Swaps in a nanobody against an archaeal DsrE family protein

Target, a DsrE family protein from Archaea: MTSKVLVIIASGNPDKALAGMMYARNAIVHEWMEDVQVVFFGPSEELLSSNEQVAKSAAALADVTEPLACKYISDQQETSEDISGLGIGVKYVGTVVSNFIKEGYVPMVW

Starting nanobody, numbered sequentially rather than by an antibody scheme: QVQLVESGGGLVQVGGSLRLSCVVSGSVSSLNFIGWYRQAPGKRREMVADIWIGDIIDYAGSVKGRFTISRDNAKKTSYLQMNNVKPEDTGVYYCRLKYGLLYWGQGTQVTVSS

Predicted structure:
């Protein structure tokens, strides 16, 4: 039975993004899962730059792990530097997400 | 619990070579996000090389072409081969694993002398 989770935070809805980060941070800190990886992939990436509450939550998450964000989207939105400044790794993540799934990570999309 | 132990540091002459090792112990099934960082005195810790899931590898521009990162998942070990070392490569080298939490080793000193 796998206990590895890939938390994909995609929604442009701040409440959903905050909920996803809250789950991920708690699962990491309390060791609910063997491994938890976090990827911002979609409209959520603009929230990291434009929404103070989301940015603060993401920085707090970055204190316990290194979340990733999709470079393709953040370059198009011109948010890559803001996101990187929060402690989030800005990388091309399509292949990374696929490889996690191939290795049996359970994807959760928020 | 998860522990990372670096070894292989020491004194090396300019232009020489050195290989660092990082052994991971504990409940870790794979080294999907393992990398090497370094810190020179008075400077911030900087990324040297990272291996990501699917064998995606990144290098800092200052070491590209000179250093090679690798991993052996069966031995739970990462290696950093340092070739053609320069004085600016002097520092404490740390391995880092992202496996839920971020885990760091204790560091191993590398000193490049003329």
């Amino acid at each position: 039975m796998t206990s590895k989770v890939l938390v994909i935070i995609a929604s442009g809805n701040p409440d959903k993004a905050l909920a996803g980060m809250m789950y991920a941070r708690n699962a990491i800190v309390h060791e609910w899962m063997e491994d938890v990886q976090v990827v911002f992939f979609g409209p959520s990436e603009e929230l990291l730059s434009s929404n103070e509450q989301v940015a603060k939550s993401a920085a707090a998450l970055a204190d316990v792990t290194e979340p990733l964000a999709c470079k393709y989207i953040s370059d198009q939105q011109e948010t890559s530097e803001d996101i990187s400044g929060l402690g989030i790794g800005v990388k091309y993540v399509g292949t990374v997400v696929s490889n996690f799934i191939k290795e049996g990570y359970v994807p959760m999309v928020w | 619990q998860v522990q990372l132990v670096e070894s292989g540091g020491g004194l090396v002459q300019v232009g020489g070579s050195l290989r660092l090792s990082c052994v991971v112990s504990g409940s870790v099934s794979s080294l999907n996000f393992i990398g090497w960082y370094r810190q020179a005195p008075g400077k911030r810790r900087e990324m040297v090389a990272d291996i990501w899931i699917g064998d995606i590898i990144d290098y800092a521009g200052s070491v590209k072409g000179r250093f090679t990162i690798s991993r052996d998942n069966a031995k739970k070990t990462s290696y950093l081969q340092m070739n053609n070392v320069k004085p600016e490569d002097t520092g404490v080298y740390y391995c880092r694993l992202k496996y839920g939490l971020l885990y760091w080793g204790q560091g191993t000193q590398v000193t490049v002398s003329s």

All structures and binding effects described here are computed predictions, not measurements.

1. Problem: A variant puts tyrosine in place of the binder's Asn32 (CDR1), glycine in place of Leu101 and isoleucine in place of Leu102 (both CDR3). The originals hydrogen-bond to target Glu103, pack against target Ile28 and touch target Val64 and Thr65, respectively. Say whether this raises binding. Solution: It doesn't; predicted binding falls, so the starting nanobody remains the working design. No reliable pose emerges, though glycine would leave no side chain to cover target Ile28.

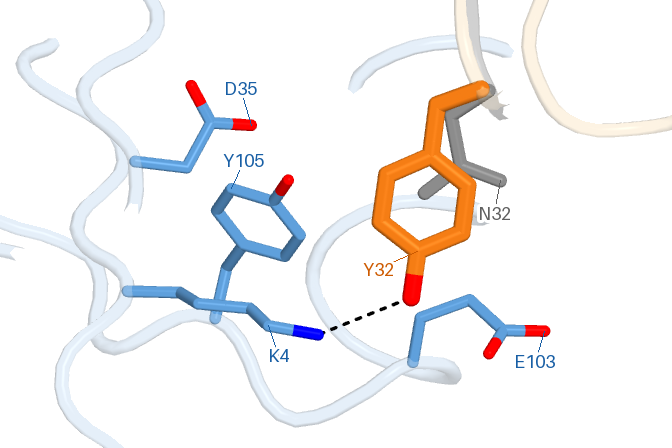
Tyrosine in place of Asn32 near target Lys4, Glu103 and Tyr105, with the old side chain gray, the new one orange and target residues blue. These views use one predicted model apiece and draw its polar contacts as dashes; the text goes by what most predictions agree on, which may be fewer bonds.

2. Problem: Phe33 in CDR1 rests against target Gln37, Leu68 and Phe100. Is this binder improved by histidine in place of Phe33? Solution: It appears not; predicted binding hardly changes, and phenylalanine stays. Histidine only grazes target Glu66, and the contacts don't explain why the lost packing costs so little.

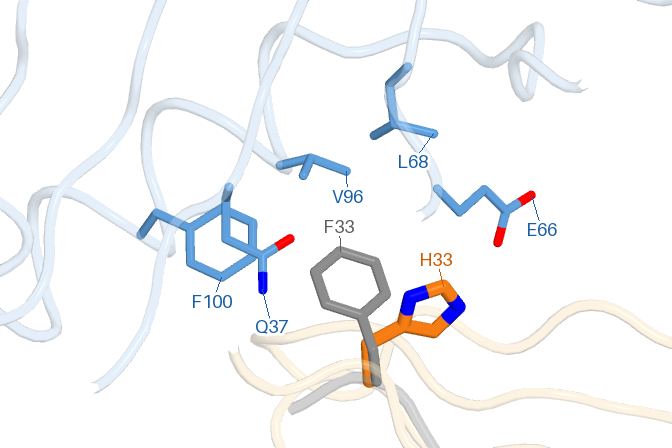
Histidine in place of Phe33, with target Gln37, Glu66, Leu68 and Phe100.

3. Problem: Asp58 in CDR2 forms a salt bridge with target Lys91. In CDR3, the Gly100 backbone hydrogen-bonds to target Asp35 and Thr65, and the Leu102 backbone to target Val64. Do glutamate in place of Asp58, asparagine in place of Gly100 and threonine in place of Leu102 weaken or strengthen binding? Solution: They weaken predicted binding greatly and are dropped. The pose is uncertain, but a side chain at 100 may crowd the close backbone approach.

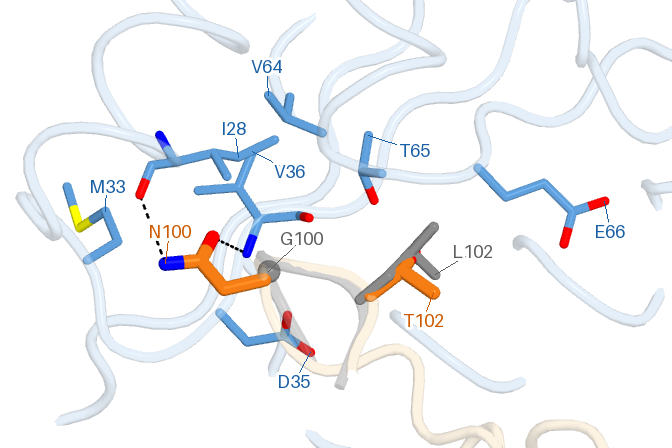
Asparagine in place of Gly100 and threonine in place of Leu102, with target Asp35, Val64 and Thr65.

4. Problem: Ser29 in CDR1 hydrogen-bonds to target Lys4, Phe33 packs around target Leu68, and Arg96 in CDR3 pairs with target Glu66. Say whether phenylalanine in place of Ser29, leucine in place of Phe33 and leucine in place of Arg96 raise binding. Solution: They don't; they lower predicted binding and are discarded. No dependable pose results, but hydrocarbon side chains cannot supply the original hydrogen bond or salt bridge.

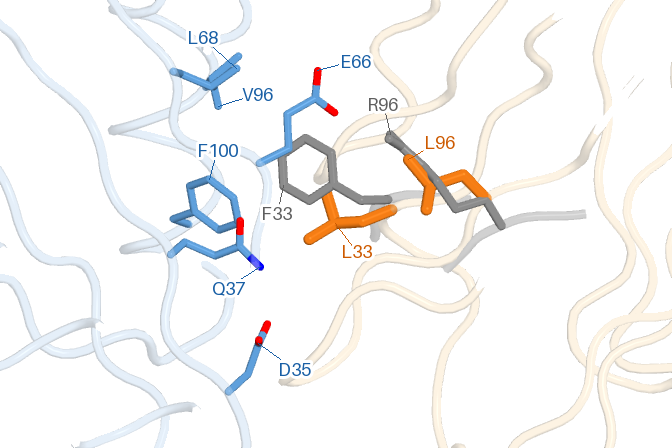
Leucine in place of both Phe33 and Arg96, with target Gln37, Glu66 and Leu68.

5. Problem: Asp58 pairs its charge with Lys91 on a target strand. Is this binder improved by asparagine in place of Asp58? Solution: It appears so; predicted binding rises, and this becomes the working design. Asn58 makes no lasting contact, while Ser29 gains a hydrogen bond to target Glu34 and Asn32 one to target Tyr105. Giving up the salt bridge may let the binder settle more favorably at CDR1.

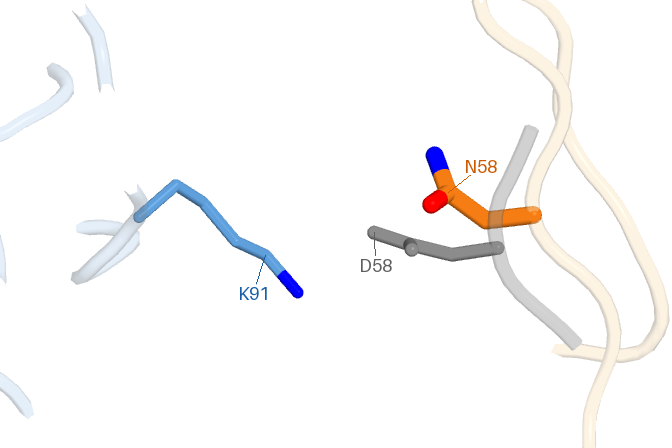
Asparagine in place of Asp58, with target Lys91.

6. Problem: Gly54 in CDR2 grazes target Asn99 and Glu103. Tyr99 in CDR3 hydrogen-bonds to target Glu34 and lies against it and Asp35. Do isoleucine in place of Gly54 and glutamate in place of Tyr99 weaken or strengthen binding? Solution: They sharply weaken predicted binding, and neither is kept. The model finds no convincing pose; glutamate beside two target acids is a plausible source of repulsion.

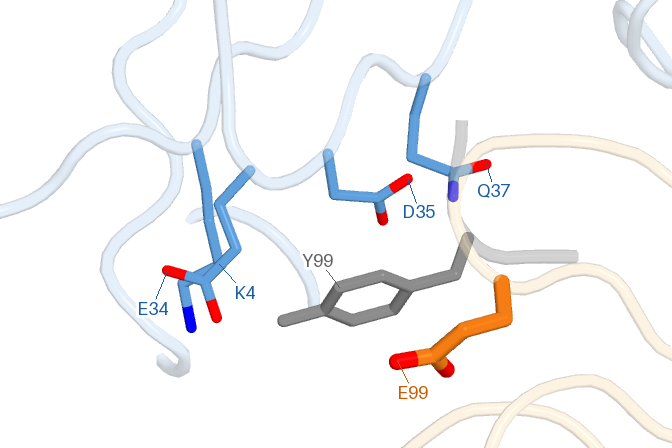
Glutamate in place of Tyr99, with target Lys4, Glu34 and Asp35.

7. Problem: Ile53 in CDR2 packs against target helix residues Val96, Asn99, Phe100 and Glu103. Tyr99 covers target Glu34 and Asp35, and Leu102 meets target Val64 and Thr65. Say whether leucine in place of Ile53, lysine in place of Tyr99 and phenylalanine in place of Leu102 raise binding. Solution: They don't; predicted binding drops steeply, and all are rejected. With no trustworthy pose the cause is unclear, but offering those acids a positive charge does not rescue this combination.

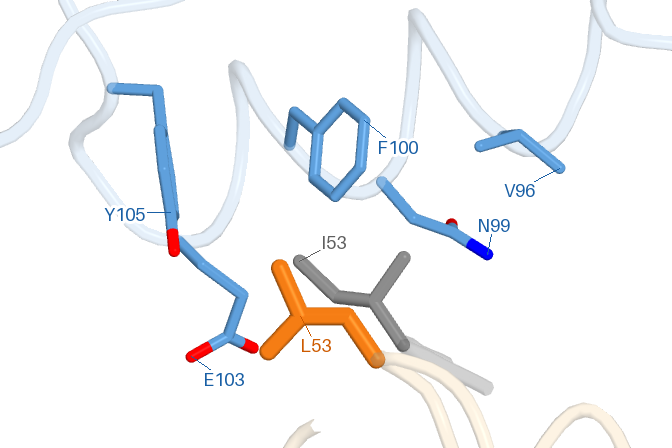
Leucine in place of Ile53, with target Val96, Asn99, Phe100 and Glu103.

8. Problem: Trp52 in CDR2 packs against target Leu68, Lys91 and Val96, while Lys98 in CDR3 lies along target Glu66 and hydrogen-bonds to its backbone. Is this binder improved by leucine in place of Trp52 and asparagine in place of Lys98? Solution: It appears so; predicted binding increases, and both join the working design. Leu52 keeps the same partners. Asn98 keeps the backbone bond and adds hydrogen bonds to target Gln37 and Thr65, plausibly because an amide both donates and accepts. Elsewhere, binder Asp50 gains a salt bridge to target Lys91, while Phe33 trades target Phe100 for Glu66. Neither swap can be credited alone.

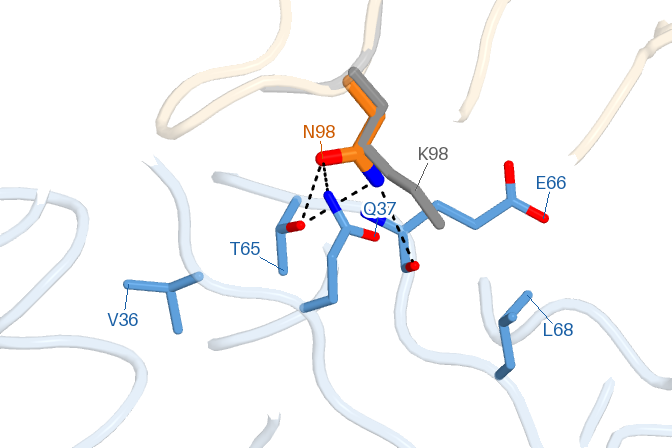
Asparagine in place of Lys98, with target Gln37, Thr65 and Glu66.

9. Problem: Asn32 hydrogen-bonds to target Glu103 and Tyr105, Asn58 brushes target Lys91, and Asn98 bonds to target Gln37, Thr65 and Glu66. Do arginine in place of Asn32, aspartate in place of Asn58 and lysine in place of Asn98 weaken or strengthen binding? Solution: They weaken predicted binding, so the asparagines stay. Arg32 and Asp58 form salt bridges with target Glu103 and Lys91, but Arg32 also nears the positive target Lys4, and Lys98 contacts only target Glu66. Repulsion and lost hydrogen bonds may outweigh the new pairs.

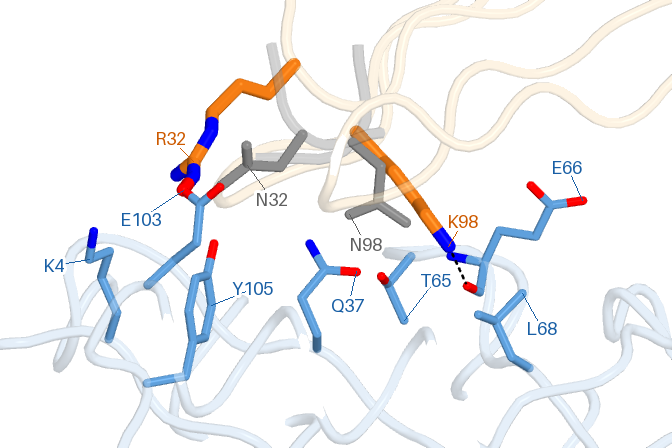
Lysine in place of Asn98 and arginine in place of Asn32, with target Lys4, Gln37, Glu66 and Glu103.

10. Problem: Phe33 now packs against target Glu66 and Leu68. Say whether asparagine in place of Phe33 raises binding. Solution: It doesn't; it lowers predicted binding and is dropped. Asn33 scarcely reaches target Gln37, and Leu52 loses its packing against target Lys91. Since histidine was tolerated in the starting design, a ring may matter more here than hydrophobicity alone.

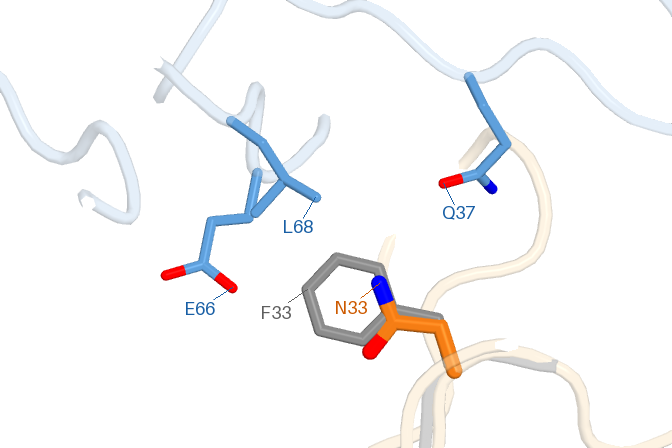
Asparagine in place of Phe33, with target Gln37, Glu66 and Leu68.

11. Problem: Ile53 sits on the target helix, its backbone hydrogen-bonded to target Asn99, and Leu101 touches target Ile28. Is this binder improved by phenylalanine in place of Ile53 and isoleucine in place of Leu101? Solution: It appears not; predicted binding worsens, and neither is retained. Ile101 still reaches target Ile28, but Phe53 loses both the backbone bond and target Val96. The ring may be too bulky to sit close to the helix.

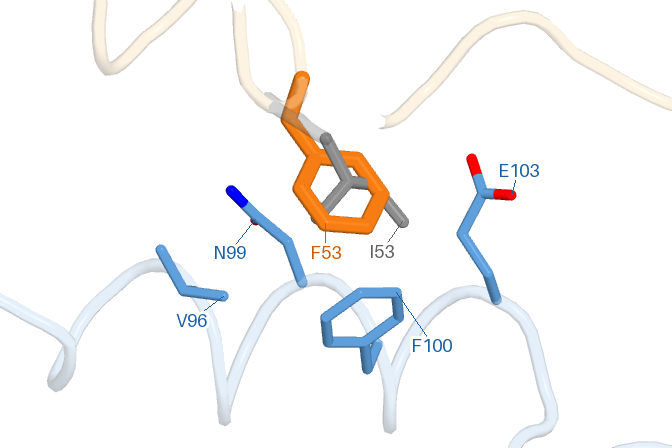
Phenylalanine in place of Ile53, with target Val96, Asn99, Phe100 and Glu103.

12. Problem: Phe33 lies against target Glu66 and Leu68, and Asn98 bonds to target Gln37, Thr65 and Glu66. Do tyrosine in place of Phe33 and tyrosine in place of Asn98 weaken or strengthen binding? Solution: They weaken predicted binding severely and are discarded. The binder cannot be placed reliably; a large ring at 98 probably cannot reproduce the amide's close bonding.

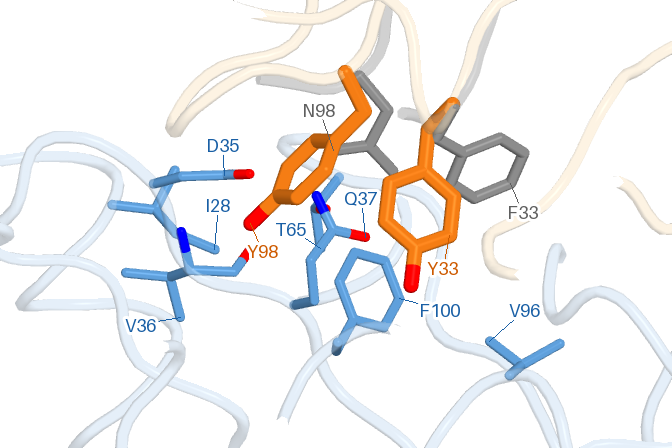
Tyrosine in place of both Asn98 and Phe33, laid onto the earlier design's pose, with target Gln37, Thr65 and Phe100.

13. Problem: In CDR2, Ile53 rests on the target helix, Ile56 packs against target Thr95 and Val96, and Ile57 has no stable contact. Say whether valine in place of Ile53, valine in place of Ile56 and threonine in place of Ile57 raise binding. Solution: They do in the prediction, giving a new working design. Val53 keeps isoleucine's partners and backbone bond, Val56 touches only target Val96, and Thr57 stays clear. Smaller branched side chains may fit more comfortably, but the contacts don't explain the gain or single out a swap.

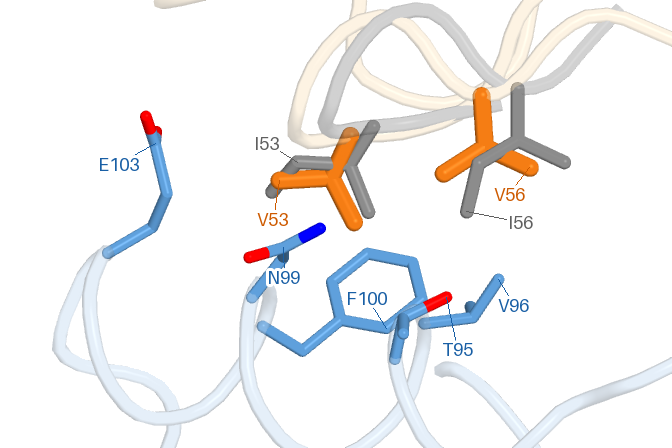
Valine in place of both Ile53 and Ile56, with target Thr95, Val96, Asn99 and Phe100.

14. Problem: Asn32 hydrogen-bonds to target Tyr105, Asn98 to target Gln37, Thr65 and Glu66, and Tyr99 to target Glu34. Is this binder improved by arginine in place of Asn32, glutamine in place of Asn98 and phenylalanine in place of Tyr99? Solution: It appears not; predicted binding is far worse, and all are dropped. No firm pose is found, but glutamine may overreach, and phenylalanine lacks tyrosine's bonding hydroxyl.

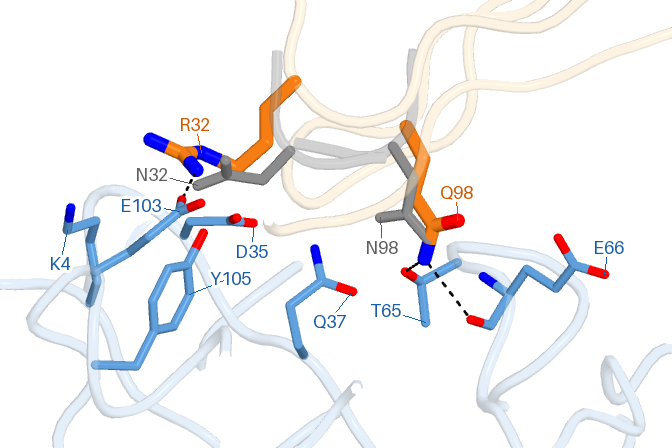
Glutamine in place of Asn98 and arginine in place of Asn32, with target Lys4, Gln37, Thr65 and Tyr105.

15. Problem: Ser29 hydrogen-bonds to target Lys4 and Glu34, while Phe33 and Asn98 both contact target Glu66. Do arginine in place of Ser29, tryptophan in place of Phe33 and aspartate in place of Asn98 weaken or strengthen binding? Solution: They greatly weaken predicted binding and are rejected. The pose is unresolved, though Arg29 could repel target Lys4 and Asp98 could repel target Glu66.

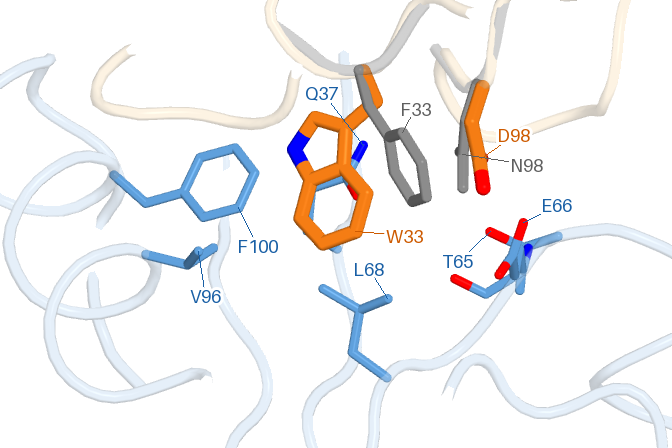
Aspartate in place of Asn98 and tryptophan in place of Phe33, laid onto the earlier design's pose, with target Gln37, Glu66 and Leu68.

16. Problem: Phe33 packs against target Glu66 and Leu68, Asn98 bonds to target Gln37, Thr65 and Glu66, and Leu102 covers target Val64 and Thr65. Say whether asparagine in place of Phe33, valine in place of Asn98 and threonine in place of Leu102 raise binding. Solution: They don't; predicted binding plunges, and none is kept. There is no credible pose, but Asn33 was already unfavorable alone, and valine's side chain cannot hydrogen-bond.

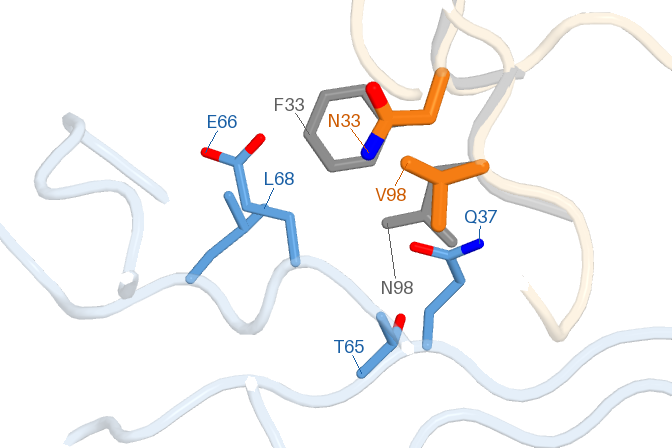
Valine in place of Asn98 and asparagine in place of Phe33, laid onto the earlier design's pose, with target Gln37, Thr65 and Glu66.

17. Problem: Asp50 in CDR2 pairs with target Lys91, and Leu102 packs against target Val64 and Thr65. Is this binder improved by glutamate in place of Asp50 and lysine in place of Leu102? Solution: It appears not; predicted binding is much worse, and both are dropped. The placement is uncertain; the longer acid may misalign the salt bridge, and lysine may suit a nonpolar contact poorly.

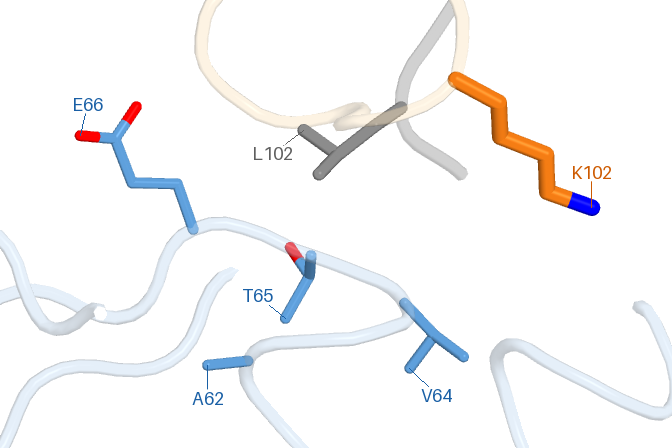
Lysine in place of Leu102, with target Val64, Thr65 and Glu66.

18. Problem: Asn58 now rests against target Lys91. Does glutamate in place of Asn58 weaken or strengthen binding? Solution: Neither; predicted binding is steady, and asparagine stays. Glu58 forms a salt bridge with that lysine, and the Gly100 and Leu102 backbones regain hydrogen bonds to target Thr65 and Val64. A second acid may add little when Asp50 already supplies one.

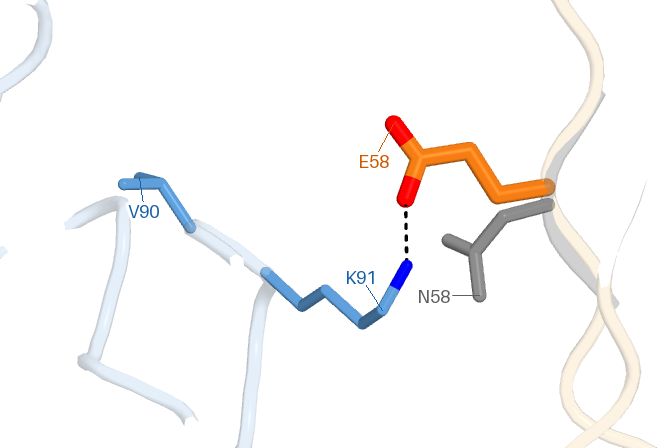
Glutamate in place of Asn58, with target Val90 and Lys91.

19. Problem: Asp50 pairs with target Lys91, and the Gly100 backbone hydrogen-bonds to target Asp35. Say whether glutamate in place of Asp50 and aspartate in place of Gly100 raise binding. Solution: They don't; they lower predicted binding drastically and are discarded. No reliable pose emerges. Asp100 would bring bulk and negative charge toward target Glu34 and Asp35, though Glu50 may share the blame.

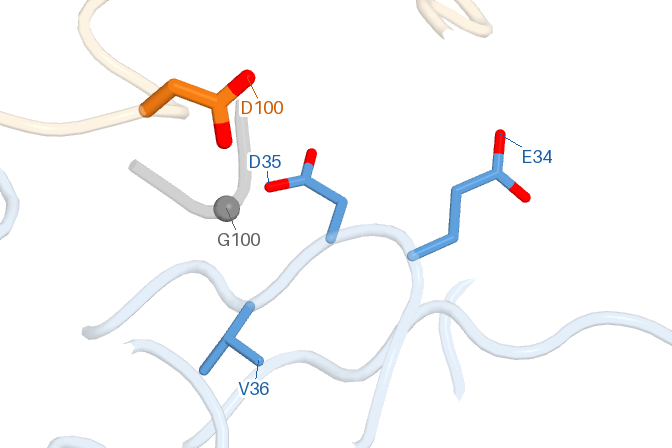
Aspartate in place of Gly100, laid onto the earlier design's pose, with target Glu34, Asp35 and Val36.

The best design is variant 13, which carries Leu52, Val53, Val56, Thr57, Asn58 and Asn98. It has a confidently modelled interface and is predicted to bind far better than the start.

Final sequence: QVQLVESGGGLVQVGGSLRLSCVVSGSVSSLNFIGWYRQAPGKRREMVADILVGDVTNYAGSVKGRFTISRDNAKKTSYLQMNNVKPEDTGVYYCRLNYGLLYWGQGTQVTVSS

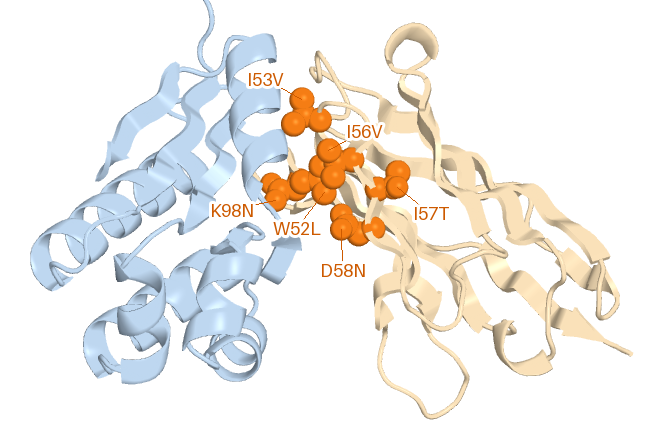
The whole final complex, with the target pale blue, the binder pale orange and side chains that differ from the start as orange spheres.

Against this target, the predictions favor a close polar fit in CDR3: Asn98 bonding to target Gln37, Thr65 and Glu66, Tyr99 and Gly100 against target Glu34 and Asp35, and Arg96 paired with target Glu66. Leucines at 101 and 102 cover target Ile28 and Val64. In CDR2 they favor compact aliphatic side chains, with Leu52 against target Lys91 and valines at 53 and 56 on the target helix around Val96. Asp50 pairs with target Lys91, and an acid at 58 brings no predicted benefit. In CDR1 they favor small polar residues at 29 and 32 and a modest ring at 33.

The predictions disfavor asparagine at 33 and suggest avoiding bulk at 53, 98 and 100, acids at 98 to 100, and arginine near target Lys4. Apart from those at 33 and 58, these preferences come from combined swaps, so each position's share remains an inference.